# Covering a Helical Face: A Worked Example in Binder Design

The binder in this handout lies against one side of a helical bundle, on a surface made almost entirely of helix. That surface is mixed: acidic and basic side chains sit beside an exposed phenylalanine, an isoleucine, a few alanines and two histidines. The target is a four-helix bundle copper-binding protein from Sphingobacterium, and the sequence shown may be one domain of it. The binder is a 90-residue miniprotein that meets this surface mainly with two helices.

Target sequence: MDKQEYQHCIAACWQCITACQHCTLASTKEHDIAIKAKCIALNIECAIICTSTAQLLAINSFYAKELIKICAEICSNCAEECFKHHEEYCQSCAKACERCAIACHAILA

Starting binder sequence: GSEPILRLEGIDDKELEEKLWRIFEAFLGEDPEPPPLEMRVERLGENLYRVTVRDLETGEVVEVEVPEKSKLKEAAMVALYRYGELRRRR

The predicted pose of the binder on its target:
């Protein structure tokens, strides 16, 4: 098991969590919050899954790889939605989610 | 002058190209001075596709093959990550 690979994925998960929570908060301050509803929901979901994934990786859990499969998919879906919005916080969040998906797939390969 | 290059061969899918580009750019953005990379995505046969990440400065190459077009995004992610591992070893 490549310990450096796990540590990289853990770091990517926490960066994704930070970006998603920032994007959620910033999105709730928009004049028309309804436009951001899907983005907010996906960001919350992404932060939840990345939190659990990072923690399971940290303890070398047997279940970490199963959760990583779900995490990769959720991160990719979140990135796809966030890319649709021009705001810097959405674009930054989308890129963080893509990096997290990259790290997840590397572990599964 | 090291513009990233994305090339699709035997694949005419604008939506996939946009998604691959987003993945590529996200990877490159981790580095304030990203290397001059080419990512080439090729259809080699009905059930064979290849993603190649090439460092245009060093000539280092990473290849990942998959049997389905639907796996190309994952293949690109794996190829980019493995390239990053090679670069970090230098």
């Amino acid at each position: 098991m490549d310990k450096q690979e796990y540590q990289h994925c853990i770091a990517a998960c926490w960066q994704c969590i930070t970006a998603c929570q920032h994007c959620t908060l910033a999105s709730t301050k928009e004049h028309d919050i309804a436009i951001k509803a899907k983005c907010i929901a996906l960001n919350i979901e992404c932060a939840i899954i990345c939190t659990s994934t990072a923690q399971l990786l940290a303890i070398n859990s047997f279940y970490a790889k199963e959760l990583i499969k779900i995490c990769a998919e959720i991160c990719s879906n979140c990135a796809e939605e966030c890319f649709k919005h021009h705001e810097e916080y959405c674009q930054s969040c989308a890129k963080a989610c893509e990096r997290c998906a990259i790290a997840c797939h590397a572990i599964l390969a | 002058g090291s513009e990233p290059i994305l090339r699709l061969e035997g694949i005419d899918d604008k939506e996939l190209e946009e998604k691959l580009w987003r993945i590529f750019e996200a990877f490159l953005g981790e580095d304030p001075e990203p290397p001059p990379l080419e990512m080439r995505v090729e259809r080699l046969g009905e059930n064979l596709y290849r993603v190649t990440v090439r460092d245009l400065e060093t000539g280092e190459v990473v290849e990942v093959e998959v049997p389905e077009k639907s796996k190309l995004k994952e293949a690109a992610m794996v190829a980019l990550y493995r390239y990053g591992e090679l670069r970090r070893r230098r």

On the target, the covered patch runs through E80 and F83, then S92, K95, E98, R99, I102, H105 and A106, with Q4, E5 and H8 alongside and A109 in a loop at the edge. On the binder, helix 1 supplies residues such as E15, K19, R22, I23 and A26, the loop after it supplies E30, and helix 2 supplies E74, M77, V78 and Y81.

Every structure and every outcome here is computed; none of these binders has been made or tested in a laboratory.

Each mutant is compared with the incumbent, the best design so far. A mutant that comes out ahead becomes the new incumbent; otherwise the incumbent stays. Try to answer each question before reading on.

## 1. A26→D

Position 26 is on the binder's helix 1. What happens when its small alanine becomes an aspartate?

Prediction: the mutant underperforms in silico by a wide margin, and the starting design remains the incumbent. There, A26 rests against the target's K95 and E98, and its backbone hydrogen-bonds to R99. With D26 the model no longer settles on a reliable docked arrangement, so no new contacts can be read. A likely reason is size: the spot seems to suit a very small side chain.

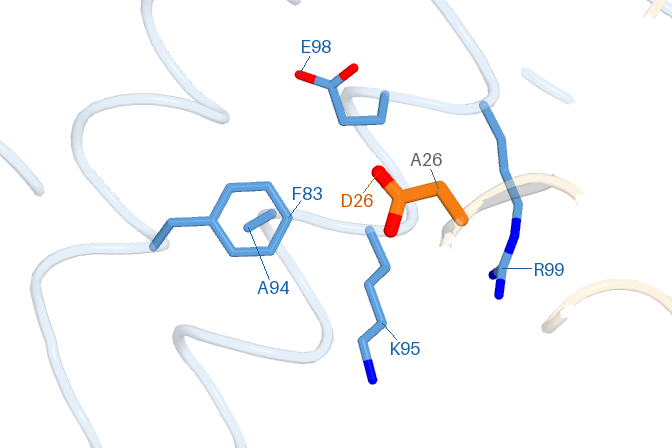
A26→D, with the variant laid onto the earlier design's pose: old side chain gray, new one orange, and target residues F83, A94, K95, E98 and R99 blue. Throughout, dashed lines are the polar contacts of just the one model drawn; the text counts only contacts that most of the models share.

## 2. E74→D

On helix 2, glutamate 74 becomes aspartate, which keeps the negative charge but is one carbon shorter. Does that small difference matter?

Prediction: it matters a great deal, because predicted affinity falls sharply. The incumbent stays. Its E74 lies against the target's H105, whereas the mutant has no dependable pose to compare. Since the charge is unchanged, the shorter reach of aspartate is the natural suspect, though this is only an inference.

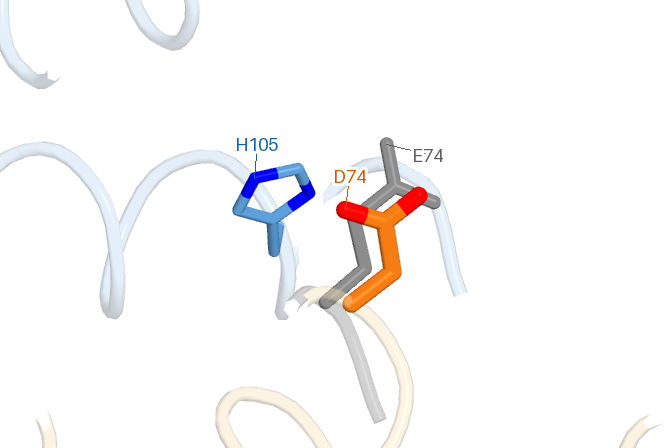
E74→D, shown with target residue H105.

## 3. M77→E

M77 is one turn of helix 2 further along from E74. What if this long, nonpolar side chain becomes a glutamate?

Prediction: the calculation strongly disfavors the substitution, and the incumbent is kept. M77 packs against the target's A101, I102 and H105. Once E77 replaces it, the docked position becomes uncertain. Probably a negative charge is poorly suited to a spot lined by alanine and isoleucine.

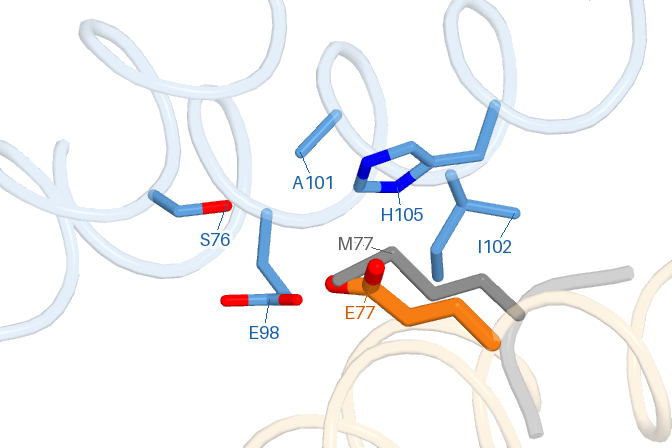
M77→E, shown with target residues S76, E98, A101, I102 and H105.

## 4. R22→H

R22 sits on helix 1 of the binder. How does the design respond when arginine gives way to histidine?

Prediction: the mutant comes out far ahead and becomes the new incumbent. The contact list hardly explains this, since R22 and H22 both pack against the target's F83. One plausible reading is that histidine's aromatic ring makes a better partner for the phenylalanine ring than arginine's long, charged chain does.

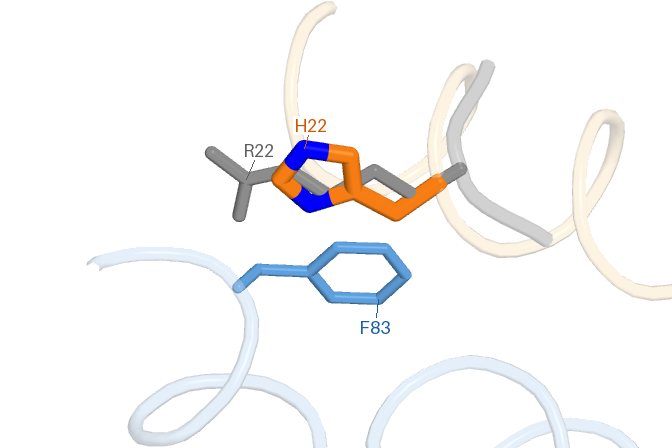
R22→H, shown with target residue F83.

## 5. F27→T + Y81→W

Two substitutions arrive together: phenylalanine 27 on helix 1 becomes threonine, and tyrosine 81 on helix 2 becomes tryptophan. Can the larger ring at 81 help?

Prediction: the pair is expected to weaken binding greatly, so the incumbent with H22 stays. Residue 27 only grazes the target's I102 before and after. Y81 touches H8, I102 and A106, and W81 keeps all three while adding E5. The one visible loss is elsewhere, where the binder's V78 gives up its contact with H105. That seems too little to account for so large a drop, and the two substitutions cannot be separated.

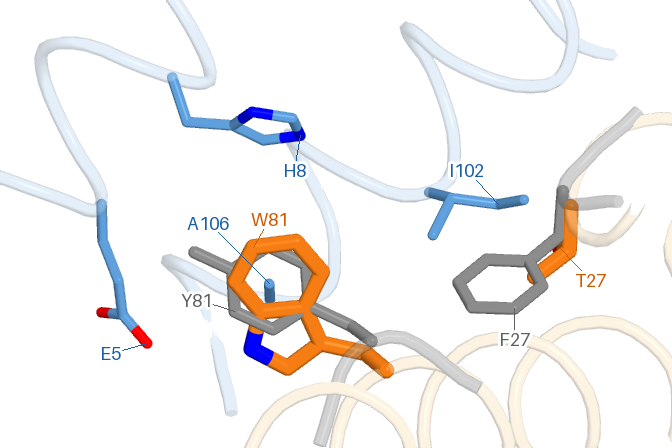
Y81→W and F27→T, shown with target residues E5, H8, I102 and A106.

## 6. I23→P

I23 lies within helix 1, next to H22. What does a proline do here?

Prediction: binding is modelled as weaker, and the incumbent holds its place. I23 packs on the target's E98 and I102, while P23 keeps only I102. The neighboring A26 also loses E98. In partial exchange, the binder's H22 now meets E98 and K73 forms a salt bridge with it. Proline generally fits poorly inside a helix, which may be why these gains do not compensate.

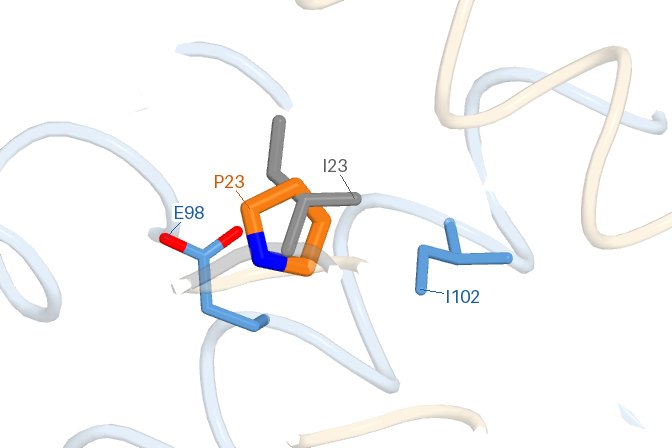
I23→P, shown with target residues E98 and I102.

## 7. Y81→E

Tyrosine 81 on helix 2 is now changed alone, to glutamate. Can an acidic group do the work of an aromatic one?

Prediction: apparently not, as the mutant falls far behind and the incumbent is unchanged. Y81 covers the target's H8, I102 and A106. E81 hydrogen-bonds to H8 and still touches A106, but it loses I102, even as the binder's R88 moves onto H8. The inference is that new polar contacts do not repay the lost aromatic surface.

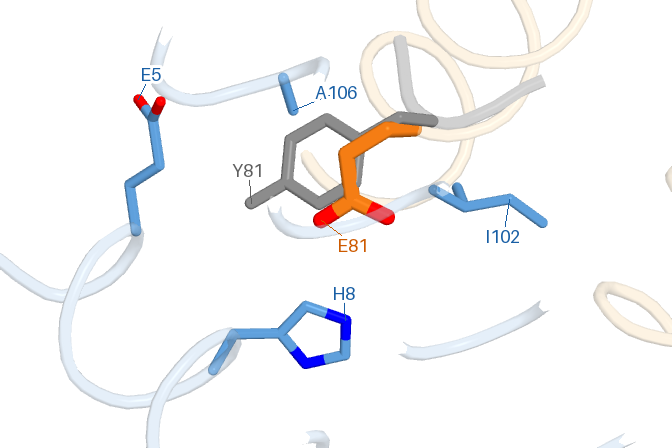
Y81→E, shown with target residues E5, H8, I102 and A106.

## 8. I23→H + A26→W

Both substitutions are on helix 1: isoleucine 23 becomes histidine, and alanine 26 becomes tryptophan. Is there room for them?

Prediction: this mutant is strongly disfavored by the calculation, leaving the incumbent in place. In the incumbent, I23 packs on the target's E98 and I102, while A26 sits on K95 and E98 with its backbone hydrogen-bonded to R99. The mutant yields no trustworthy pose. Tryptophan is much bigger than alanine, so crowding at 26 is possible, but the histidine may be equally to blame.

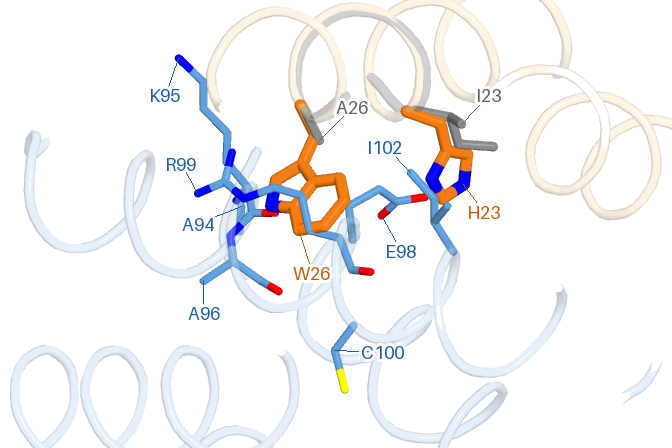
A26→W and I23→H, with the variant laid onto the earlier design's pose, shown with target residues A94, K95, A96, E98, R99, C100 and I102.

## 9. H22→L + V78→Y

Here histidine 22 on helix 1 becomes leucine, and valine 78 on helix 2 becomes tyrosine. Does swapping one ring out and another in balance?

Prediction: predicted affinity drops steeply, and the incumbent remains. Its H22 packs on the target's F83, and its V78 on H105 and A109. Neither replacement can be placed with confidence. Leucine lacks the aromatic ring and tyrosine is bulkier than valine; either change could matter, and this pair cannot say which.

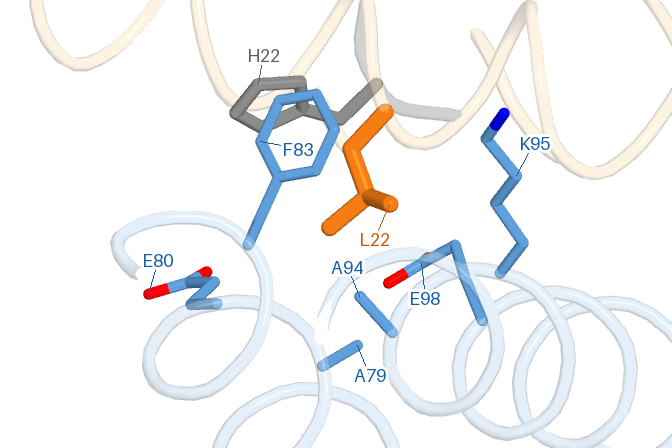
H22→L, shown with target residues A79, E80, F83, A94, K95 and E98.

## 10. F27→H + V78→E

Phenylalanine 27 on helix 1 becomes histidine while valine 78 on helix 2 becomes glutamate. How well is the added polarity tolerated?

Prediction: very poorly, with the mutant well behind the incumbent, which carries on. F27 has only a slight contact with the target's I102, whereas V78 packs on H105 and A109. No clear pose emerges for the mutant. Putting a charge where V78 was nonpolar may be costly, but the change at 27 is not ruled out.

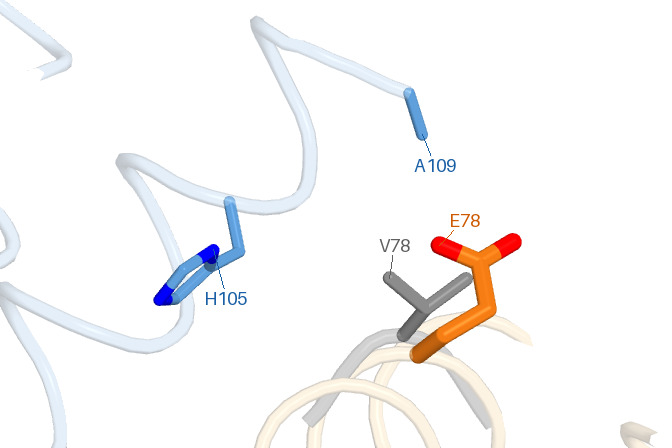
V78→E, shown with target residues H105 and A109.

## 11. H22→R + Y81→E

This mutant returns position 22 to arginine and again places glutamate at 81. Do the two work better together?

Prediction: no, the combination underperforms in silico by a large margin, and the incumbent survives. R22 still packs on the target's F83. E81 hydrogen-bonds to H8 and touches A106 but gives up I102. Around it the binder gains polar contacts: E30 hydrogen-bonds to H8, R88 packs on H8, and R89 forms a salt bridge with D2. Even so, these seem not to replace what the tyrosine and histidine provide, though their shares cannot be divided here.

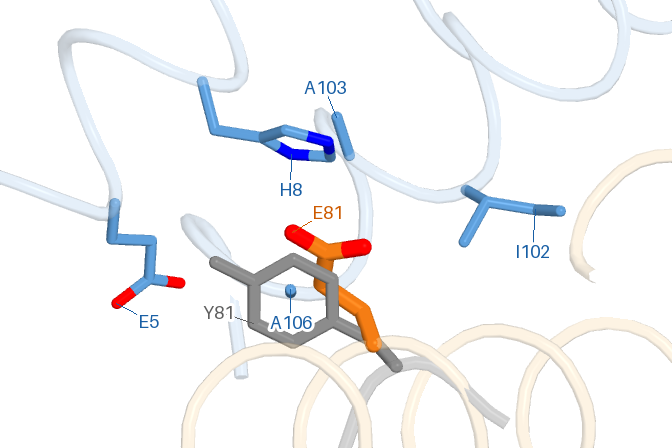
Y81→E, shown with target residues E5, H8, I102, A103 and A106.

## 12. F27→I

Phenylalanine 27 is now changed alone, to isoleucine, which is also nonpolar. Is one as good as the other?

Prediction: the mutant comes out behind, and the incumbent stays. Oddly, I27 packs more firmly on the target's I102 than F27, which scarcely reaches it. The contacts therefore do not explain the result, a reminder that an added contact need not mean stronger predicted binding.

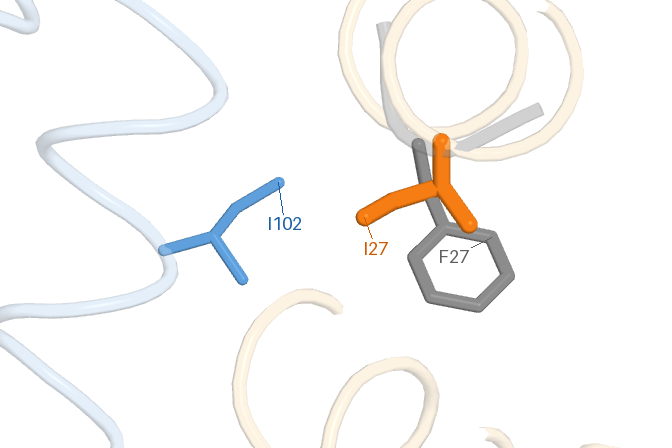
F27→I, shown with target residue I102.

## 13. H22→Q

Glutamine is polar and uncharged, but has no ring. Can it stand in for histidine 22 on helix 1?

Prediction: the substitution is expected to weaken binding severely, so H22 is retained in the incumbent. H22 packs on the target's F83, while Q22 leaves the model without a confident placement. This fits the idea that an aromatic side chain is what suits F83.

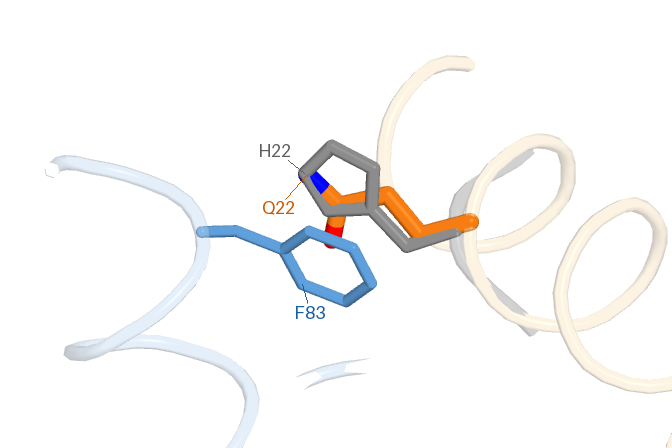
H22→Q, shown with target residue F83.

## 14. E30→L

E30 is in the loop following helix 1. What if its acidic side chain becomes a nonpolar leucine?

Prediction: the calculation disfavors it, and the incumbent is retained. E30 both packs on the target's R99 and forms a salt bridge with it. L30 keeps the packing but cannot form the salt bridge, and the binder's I23 loses E98 as well. Loss of the opposite-charge pairing is a reasonable explanation.

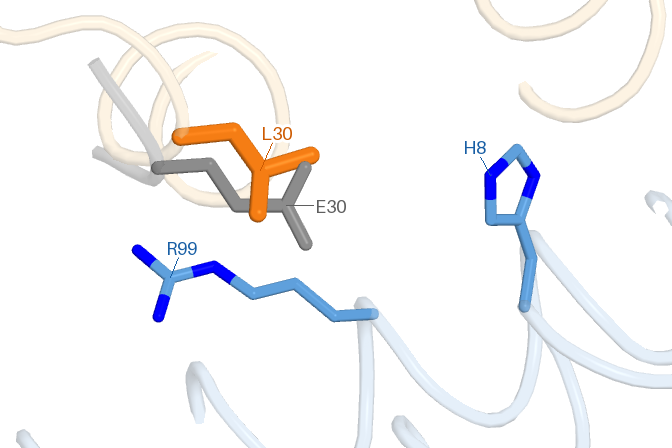
E30→L, shown with target residues H8 and R99.

## 15. E18→R + M77→S

On helix 1, glutamate 18 becomes arginine; on helix 2, methionine 77 becomes serine. What does this pair do?

Prediction: the mutant outperforms the incumbent in silico and takes its place. E18 has no lasting contact with the target, whereas R18 just reaches E80. S77 keeps I102 and H105 but lets go of A101. A positive charge near the acidic E80 is a plausible benefit, but the pair does not show which substitution helps, or whether both do.

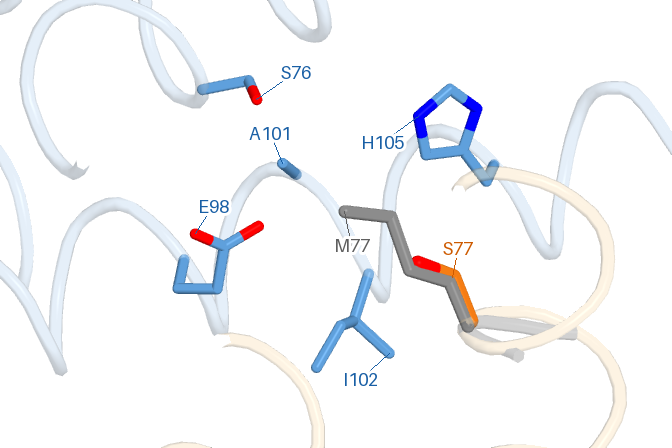
M77→S, shown with target residues S76, E98, A101, I102 and H105.

## 16. E25→I

Glutamate 25 on helix 1 becomes isoleucine. Is a charge or a nonpolar side chain favored here?

Prediction: the nonpolar one, since this mutant is predicted to strengthen binding and becomes the incumbent. The substitution gives up a salt bridge between E25 and the target's K95, and I25 packs on F83 instead. Nonpolar contact with the phenylalanine probably outweighs the lost charge pair.

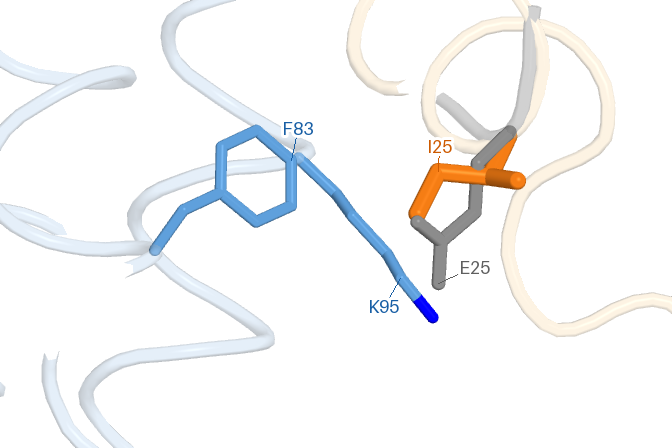
E25→I, shown with target residues F83 and K95.

## 17. R18→V + E30→Y

Arginine 18 on helix 1 becomes valine, and glutamate 30 in the loop becomes tyrosine. Does this design gain from fewer charges?

Prediction: it does not, as predicted affinity falls and the incumbent stands. In the incumbent, R18 forms a salt bridge with the target's E80, and V18 has no steady contact to replace it. Y30 packs on R99, where E30 only brushes S92. The lost salt bridge may outweigh the new packing, but the two effects are not isolated.

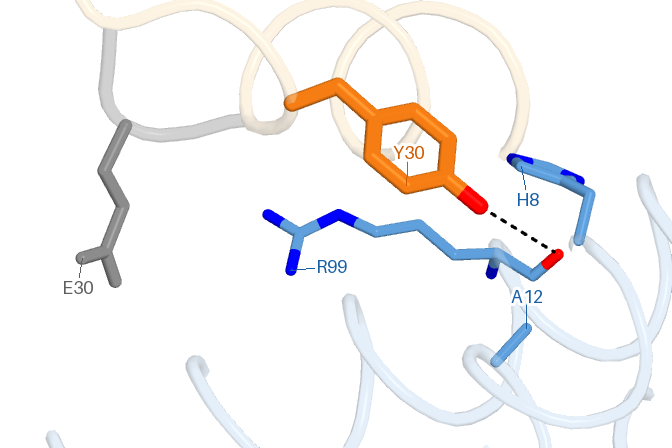
E30→Y, with the old binder laid onto the new pose, shown with target residues H8, A12 and R99.

## The best design

The overall best is the mutant from trial 16, which carries E18→R, R22→H, E25→I and M77→S. It is predicted to bind far better than the starting design, and its modelled interface is confident.

Final binder sequence: GSEPILRLEGIDDKELERKLWHIFIAFLGEDPEPPPLEMRVERLGENLYRVTVRDLETGEVVEVEVPEKSKLKEAASVALYRYGELRRRR

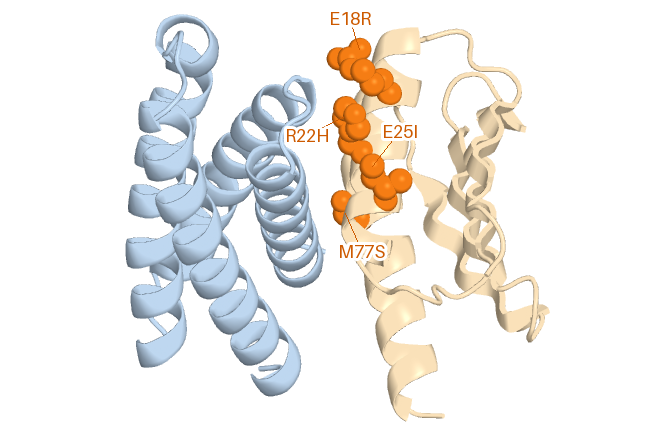
The whole final complex, with the target pale blue, the binder pale orange, and the side chains that differ from the start as orange spheres.

## What this target wants from a binder

On helix 1, the predictions favor contact with the target's F83. Histidine at 22 is preferred over arginine and glutamine, and leucine fails in a pair, so an aromatic ring looks useful there. Isoleucine at 25 adds nonpolar contact with F83. Near E80, basic side chains at 18 and 19 make sense, although R18 is only ever tested alongside another substitution. Position 26 is best kept small, and I23 should not become proline.

On helix 2, the predictions favor glutamate at 74, where even aspartate costs a lot. Position 77 accepts serine, at least alongside R18, but not glutamate. Tyrosine at 81 is worth keeping: glutamate is poor there, and tryptophan does badly in a pair. Valine at 78 is the safest choice, though its replacements are tried only in combinations.

In general, avoid placing acidic groups against the patch around I102, and avoid bulk where the helices sit close. Treat extra contacts with caution too, because several mutants gain them and still come out behind.